Designing a minibinder against a peptidase S24/S26 domain protein

Target, a peptidase S24/S26A/S26B/S26C domain-containing protein: MTNSNESGNFQQIDPYDFIMVPMLKRLQLGINNFSRSNIAEYIKIWHPSKLLKSDVTFAYQCTNDNLSPTVQDGDIMLIHPQNHAAIGNIVLFRTPIEIAFGKVIKTKVSVGIKNKVLEWQPGKNQDLGIIGKVVSVRRTF

Starting binder, 65 residues in three helices: QDEDEDEDERFVRFFARQGKRGLQSYLEFLIQRLRFYREDGSESSKRRIRRIRRRIAAVIRALRQ

Backbone model:
């Protein structure tokens, strides 16, 4: 490979590229979760991955052990707003009685979502209720 | 339409599932991010401003229906 202008084109990565991600205070049924009053702060994330570059991601700090060890208490989850996910993905989802995080699983009859305290199987004619996919986790030590 | 416009309409549909309040929240969400990027002024922020303005236009069109 020559050291031509193609090598120079590799350096088009912007070293100052970042996104601003709102961290939500609460996730609850019956409230406008995306309102300004529900934003604790904005997090600056440098050099966002391709999954984050859509710049619609939001964040939530995990407050329990329901997804441990994969997501631990105190971890900041970065969530892409979407209604679909694959088996094994960690998702934010709603049921008739709550909003929660869980792992998409294959069940005997179809697809469901579970964590350590909850297993959700939608009824016939119900979708999984997915609101977003956890695309990365940030852990401060 | 290119892939960016398809993505814009996908996000409109996502937030619209929450009704008009969902779209209004998404609009507020975009405006708040726009303010941050305008204050920054970097080349990456200028590109994000163009994207955000496109998304705002899509949300406004959806709200007028």
């Amino acid at each position: 490979m020559t050291n031509s202008n193609e090598s120079g084109n590799f350096q088009q990565i912007d070293p100052y590229d970042f996104i601003m991600v709102p961290m939500l205070k609460r996730l609850q049924l019956g409230i406008n979760n995306f309102s300004r009053s529900n934003i604790a702060e904005y997090i600056k994330i440098w050099h966002p991955s391709k999954l984050l570059k859509s710049d619609v991601t939001f964040a939530y700090q995990c407050t329990n052990d329901n997804l441990s060890p994969t997501v631990q208490d105190g971890d900041i989850m970065l969530i892409h707003p979407q209604n679909h996910a694959a088996i094994g993905n960690i998702v934010l989802f709603r049921t008739p009685i709550e909003i929660a995080f869980g792992k998409v699983i294959k069940t005997k009859v179809s697809v469901g979502i579970k964590n350590k305290v909850l297993e959700w199987q939608p009824g016939k004619n119900q979708d999984l209720g997915i609101i977003g996919k956890v695309v990365s986790v940030r852990r401060t030590f | 339409q290119d892939e960016d416009e398809d993505e814009d309409e996908r996000f409109v549909r996502f937030f619209a599932r929450q009704g008009k309040r969902g779209l209004q929240s998404y609009l507020e969400f975009l405006i708040q991010r726009l303010r941050f990027y305008r204050e920054d002024g970097s080349e990456s922020s200028k590109r994000r401003i163009r994207r955000i303005r496109r998304r705002i236009a899509a949300v406004i069109r959806a709200l007028r229906q």

The target site combines strand residues, including F18, I19, M20, P22, Y42, H80 and P81, with loop residues such as F34, R36, K53 to V56 and N83. All structures and binding effects here are model predictions, not experimental findings. Each trial mutates the binder and is compared with the reference, the best design so far.

How is predicted binding affected by Y26->E and F36->Y, where binder Y26 packs on target V56, and binder F36 on target M20 and Y42? It falls sharply, leaving no reliable pose. Either a charge beside valine or an added hydroxyl could be responsible.

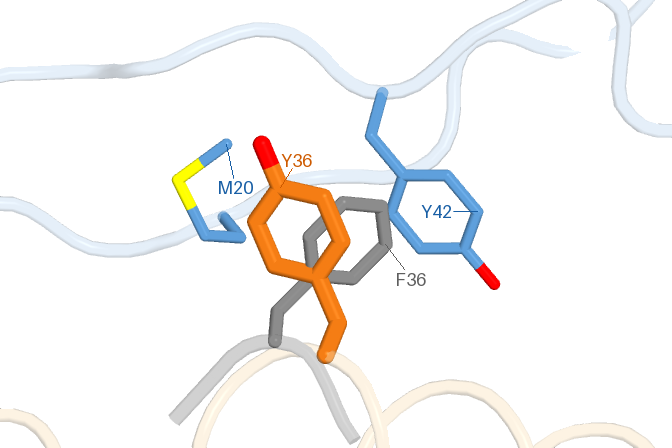
F36->Y beside target M20 and Y42, with the old side chain gray, the new one orange and target residues blue. Here and below, any dashes link polar atoms that lie close in one sampled model; some don't hold up in repeat predictions, and the text doesn't count them.

Would R33->I with Y37->K hurt, given that both original residues hydrogen-bond to the target's M20 backbone and contact its D55? Yes, it is predicted to hurt badly, and the binder finds no convincing placement. Isoleucine's side chain cannot hydrogen-bond, and lysine lacks the ring that covered target F18 and I19, so either loss may matter.

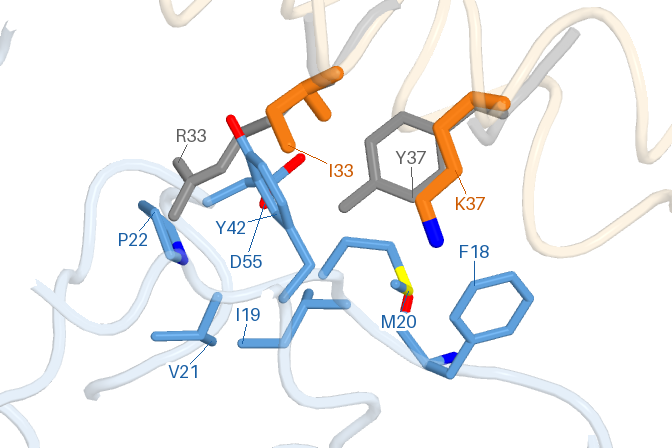
R33->I and Y37->K, laid onto the reference pose, near target F18, I19, M20 and D55.

Is predicted binding preserved, improved or reduced by F11->Y, whose original ring rests on target S54, V56, H80 and P81? Improved. Tyrosine keeps most of that packing and adds a hydrogen bond to target H80, the likely benefit. This becomes the reference.

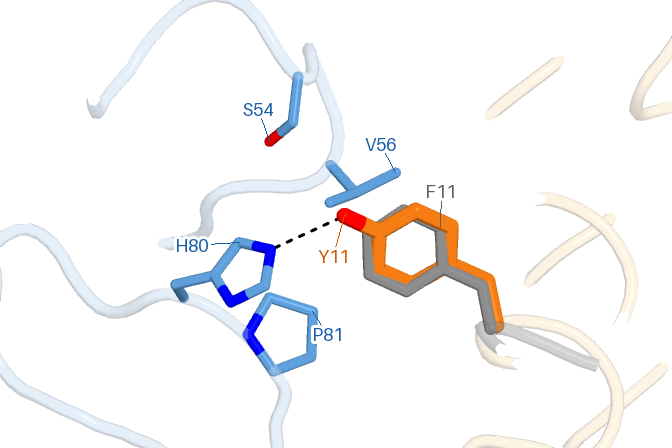
F11->Y among target S54, V56, H80 and P81.

Would F36->W, replacing the ring against target M20 and Y42, count as affinity-maturing? No, it erodes predicted affinity. Tryptophan touches the same residues, so its extra bulk may crowd the site without benefit.

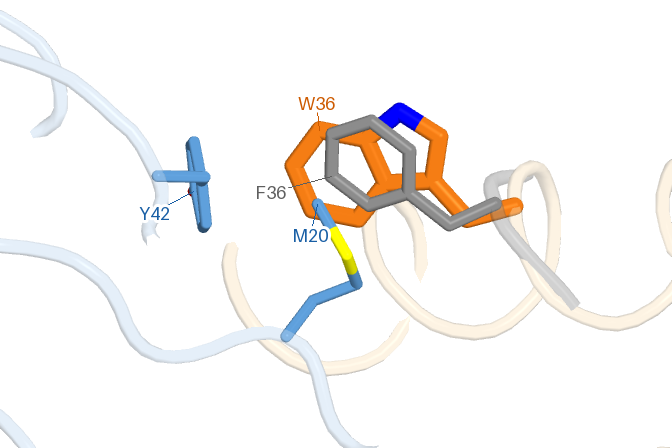
F36->W beside target M20 and Y42.

What do F29->L and R33->H do to predicted binding, when binder F29 touches target P22, F34 and I39, and binder R33 bonds to the target backbone and pairs with its D55? It strengthens. Leucine meets target R36 and F58, while histidine gives up the salt bridge but bonds to the backbone of target M20 and S54. Smaller side chains may seat helix 2 better, though neither is tested alone. Both join the reference.

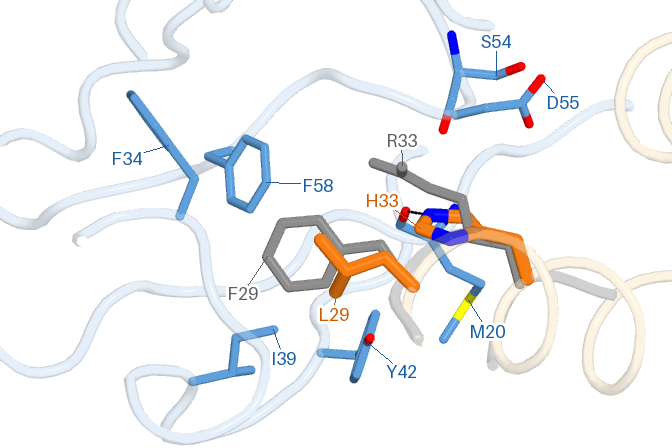
F29->L and R33->H near target M20, F34, S54, D55 and F58.

Would E28->Q, L29->F and Y37->F hurt, where the originals respectively graze target R36, contact its R36 and F58, and bond to its M20 backbone? Yes, a large loss is predicted, with no dependable pose. Removing the tyrosine hydroxyl is a plausible cause, but so is the restored bulk at binder position 29.

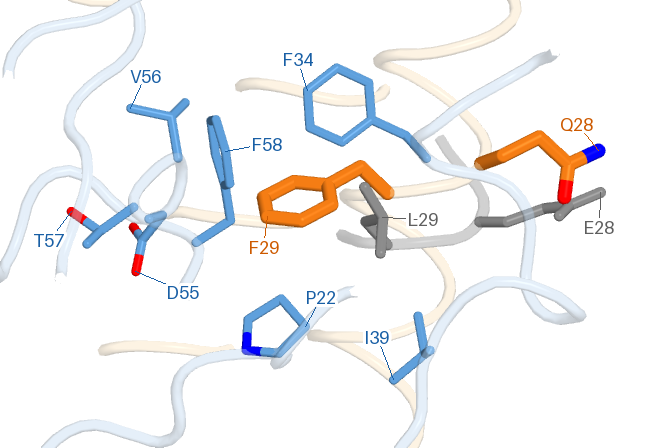
L29->F and E28->Q near target P22, F34, I39 and F58.

Does Q32->L, at a glutamine lying against target Y42, preserve, improve or reduce predicted binding? It greatly reduces it. Leucine adds packing on target P22, F34 and I39, while helix 1 loses contacts with target N32, F34 and N83. The local gain may come at the cost of the overall fit.

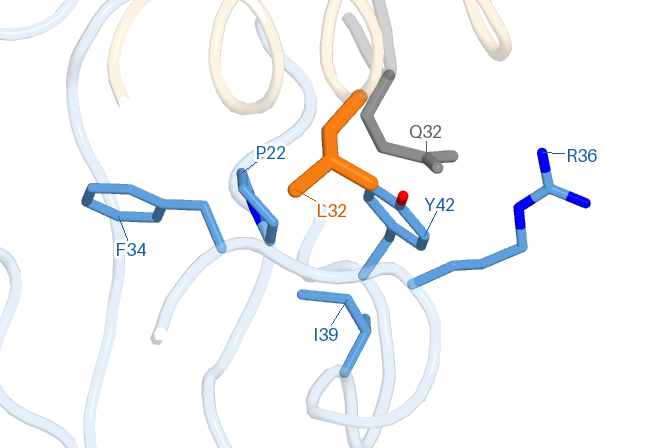
Q32->L near target P22, F34, I39 and Y42, with the old binder laid onto the new pose.

Would R17->K with E43->W mature affinity, where the arginine bonds to and packs on target N83 and the glutamate brushes target D14? No, predicted affinity declines. Lysine keeps the hydrogen bond without the packing, and tryptophan finds no lasting partner. Their effects cannot be separated here.

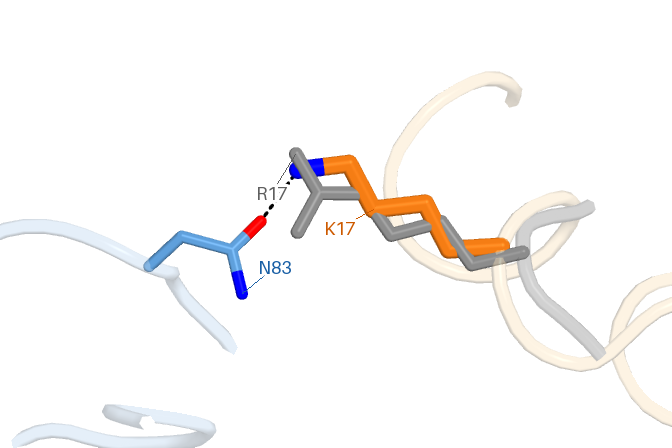
R17->K beside target N83.

How does predicted binding respond to L29->Y and D40->N, with the leucine on target R36 and F58 and the aspartate on target F18? It drops steeply, and the pose becomes uncertain. A large ring may no longer fit at binder position 29, though the lost loop charge could also matter.

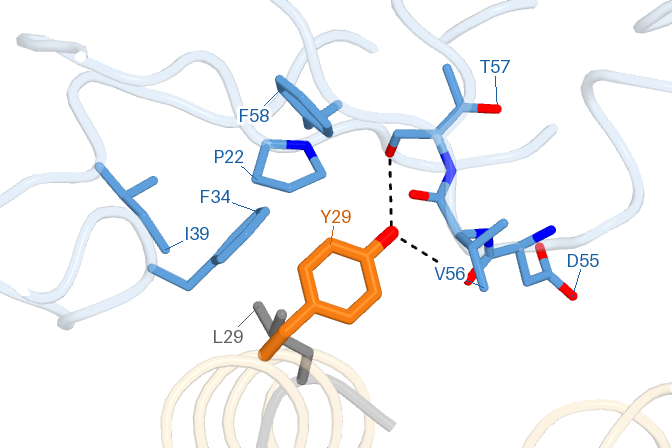
L29->Y near target P22, F34, V56 and F58.

Would F14->N, F15->Y and Y37->F hurt, when the phenylalanines cover the patch around target P81 and the tyrosine bonds to the target's M20 backbone? Yes, severely, the model predicts, and no clear pose emerges. That tyrosine bond is again removed, but making helix 1 more polar may also cost binding.

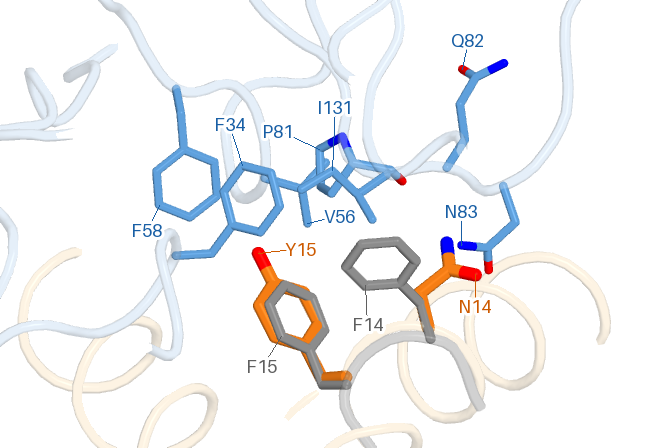
F14->N and F15->Y, laid onto the reference pose, near target F34, P81, Q82 and N83.

Is predicted binding kept, raised or lowered by L30->V and R48->F, where the leucine skims target D55 and the arginine pairs with target D17 and bonds to its F18 backbone and S54? Lowered greatly, with no trustworthy placement. Phenylalanine can make none of those polar bonds, which makes it the likelier culprit.

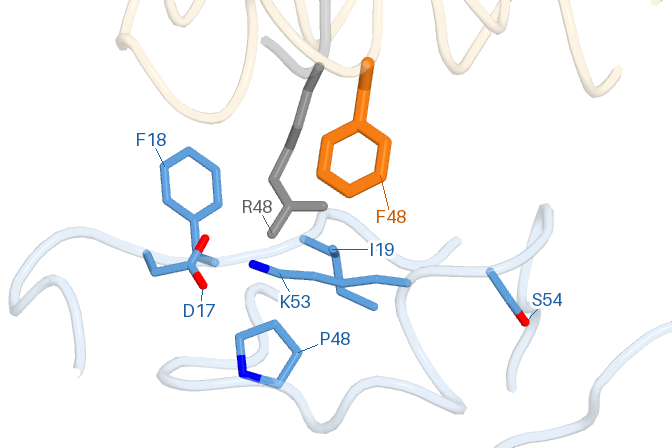
R48->F near target D17, F18, K53 and S54.

Would E7->P with R48->Q, replacing the salt-bridge partners of target K53 and D17 respectively, be affinity-maturing? No, predicted affinity erodes heavily and the binder has no settled position. Both charges disappear, and proline may also disturb helix 1.

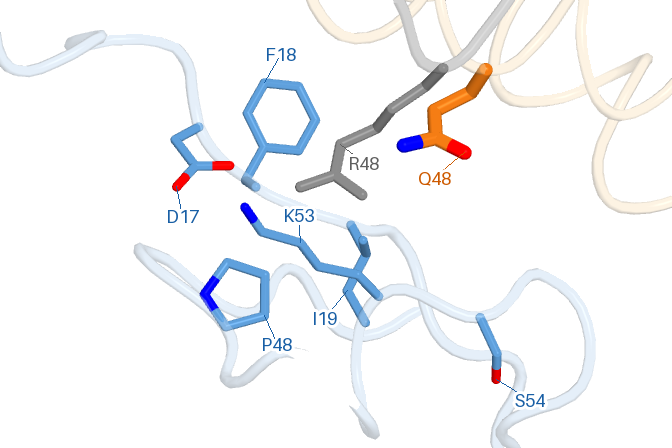
R48->Q near target D17, F18, K53 and S54.

How is predicted binding affected by Q32->I and R51->Y, where the glutamine touches target Y42 and the arginine engages target S54 and D55? It goes down a long way. Isoleucine adds contact with target P22 and I39, and tyrosine bonds to target D55 without a charge. The lost salt bridge may contribute, as may contacts that slip elsewhere.

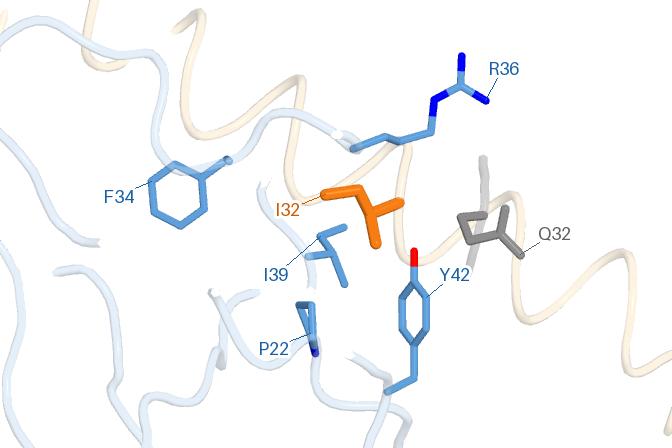
Q32->I near target P22, F34, I39 and Y42.

Would E7->Q and R48->H, at the binder residues paired with target K53 and D17, hurt? Yes, they are predicted to hurt considerably. Glutamine makes no stable contact, and histidine retains only the bond to the target's F18 backbone. Losing both salt bridges is the probable cause.

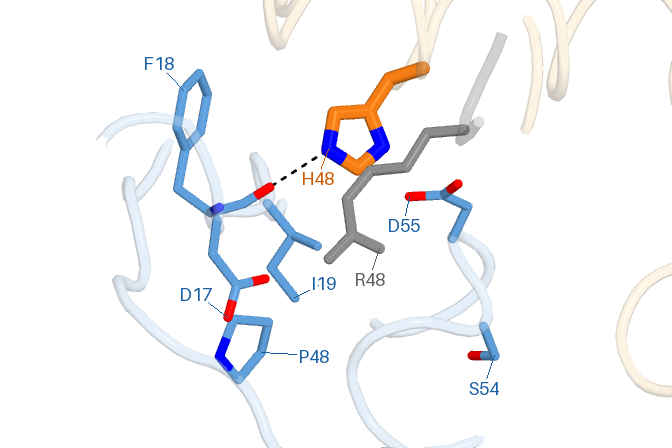
R48->H near target D17, F18 and S54.

Is predicted binding preserved, improved or reduced by E7->L alone, at the glutamate paired with target K53? Reduced. Leucine holds no steady contact and other contacts rearrange, suggesting the acid helps position helix 1.

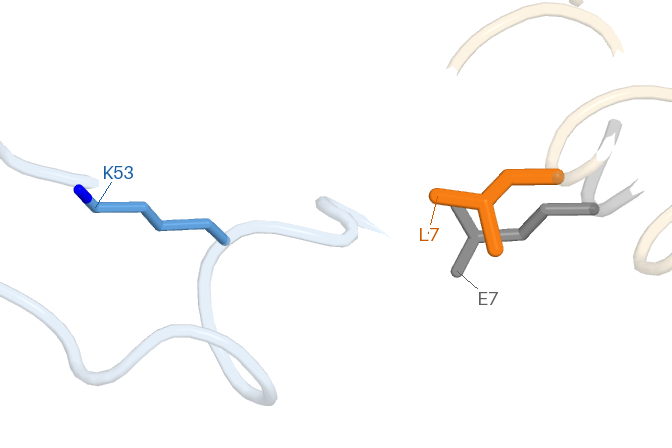
E7->L near target K53.

Would Y11->I, E28->D and I52->A mature affinity, where the originals respectively bond to target H80, graze its R36 and pack on its D55? No, predicted affinity stays roughly flat. Isoleucine touches only target V56, aspartate still grazes target R36, and alanine loses contact. The contacts do not explain this tolerance, and the reference stands.

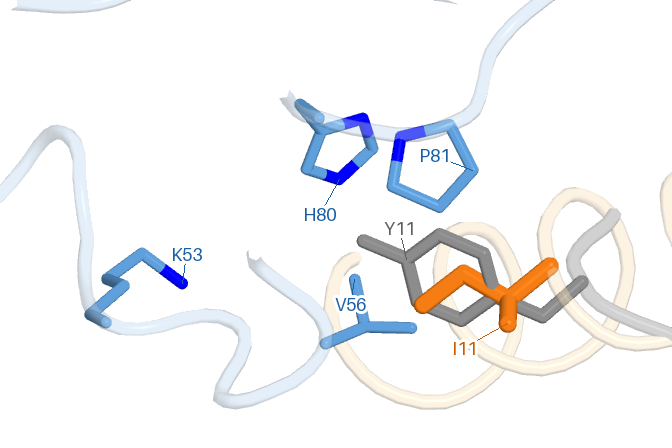
Y11->I near target V56, H80 and P81.

What happens to predicted binding with F14->V, Q32->L and F36->A, where binder F14 spans target F34, P81 to N83 and I131, the glutamine touches target Y42, and binder F36 lies on target M20 and Y42? It goes up. Valine keeps only target Q82, leucine packs on target P22, F34 and I39, and alanine retains both partners. Since Q32->L alone did poorly, trimming the rings may let leucine settle in. All three enter the reference.

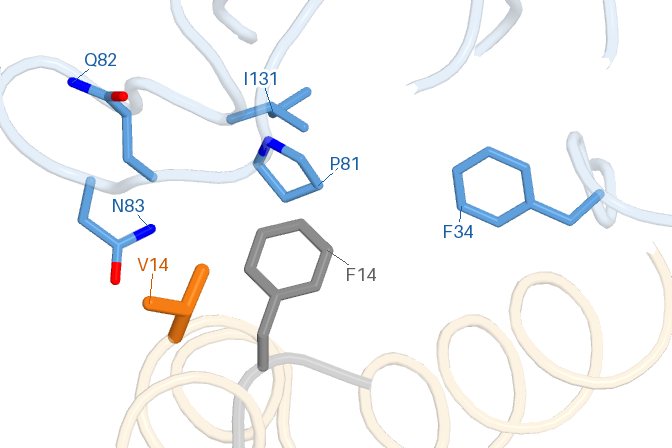
F14->V near target F34, P81, Q82, N83 and I131.

Would R17->K hurt, now that this arginine packs on target N83 and pairs with target D127? No, the model expects no real effect. Lysine keeps both interactions, so either positive side chain seems adequate here. The reference keeps arginine.

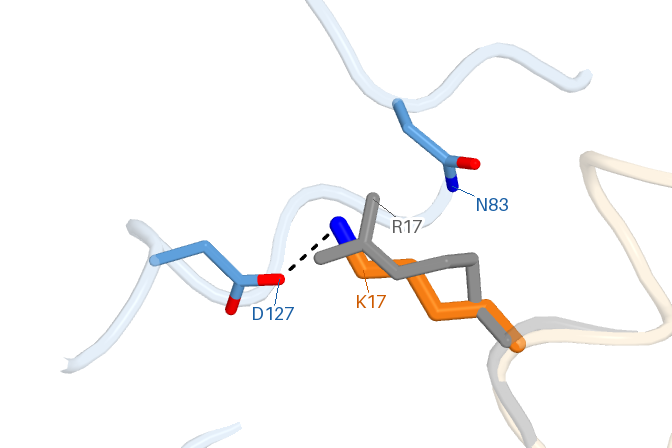
R17->K beside target N83 and D127.

Is predicted binding preserved, improved or reduced by E28->D and R35->D, where the glutamate contacts target N32 and F34 and the arginine sits near the like-charged target R36? Preserved. The first aspartate keeps its partners and the second pairs with target R36, perhaps too exposed to solvent to add much. Neither is carried forward.

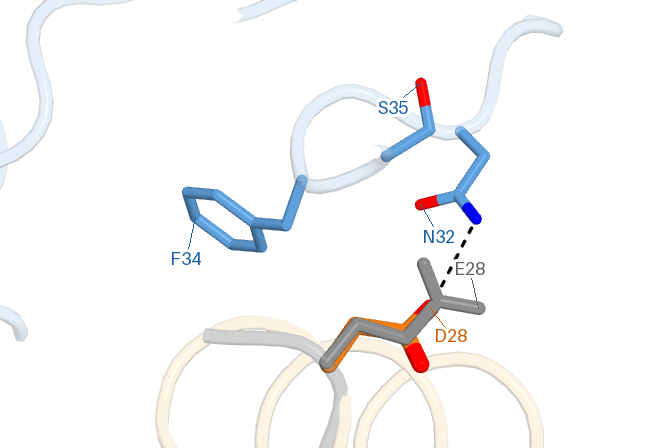
E28->D near target N32, F34 and S35.

The best design carries F11->Y, F14->V, F29->L, Q32->L, R33->H and F36->A. It has a confidently modelled interface and is predicted to bind far better than the start.

Final binder: QDEDEDEDERYVRVFARQGKRGLQSYLELLILHLRAYREDGSESSKRRIRRIRRRIAAVIRALRQ

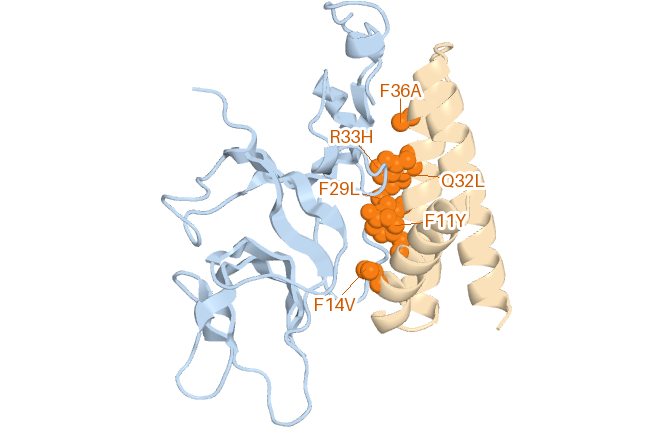
The final complex, target pale blue and binder pale orange, with side chains that differ from the start as orange spheres.

What does this target want from a binder? The predictions favor compact side chains along helix 2: L29 and L32 against the hydrophobic patch around target F34, H33 bonding to the target backbone, and A36 against target M20 and Y42. These arrive in combinations, and L32 is favored only alongside V14 and A36. On helix 1, they favor Y11 bonding to target H80, an acid at position 7, and a positive residue at 17 facing target D127.

They also favor keeping binder Y37, which bonds to the target's M20 backbone, and binder R48 and R51, which grip the target's K53 to D55 loop. Every variant replacing one of these does much worse, although always alongside other mutations. The things to avoid are losing those polar anchors, enlarging the ring at binder position 36, and probably putting a ring back at 29.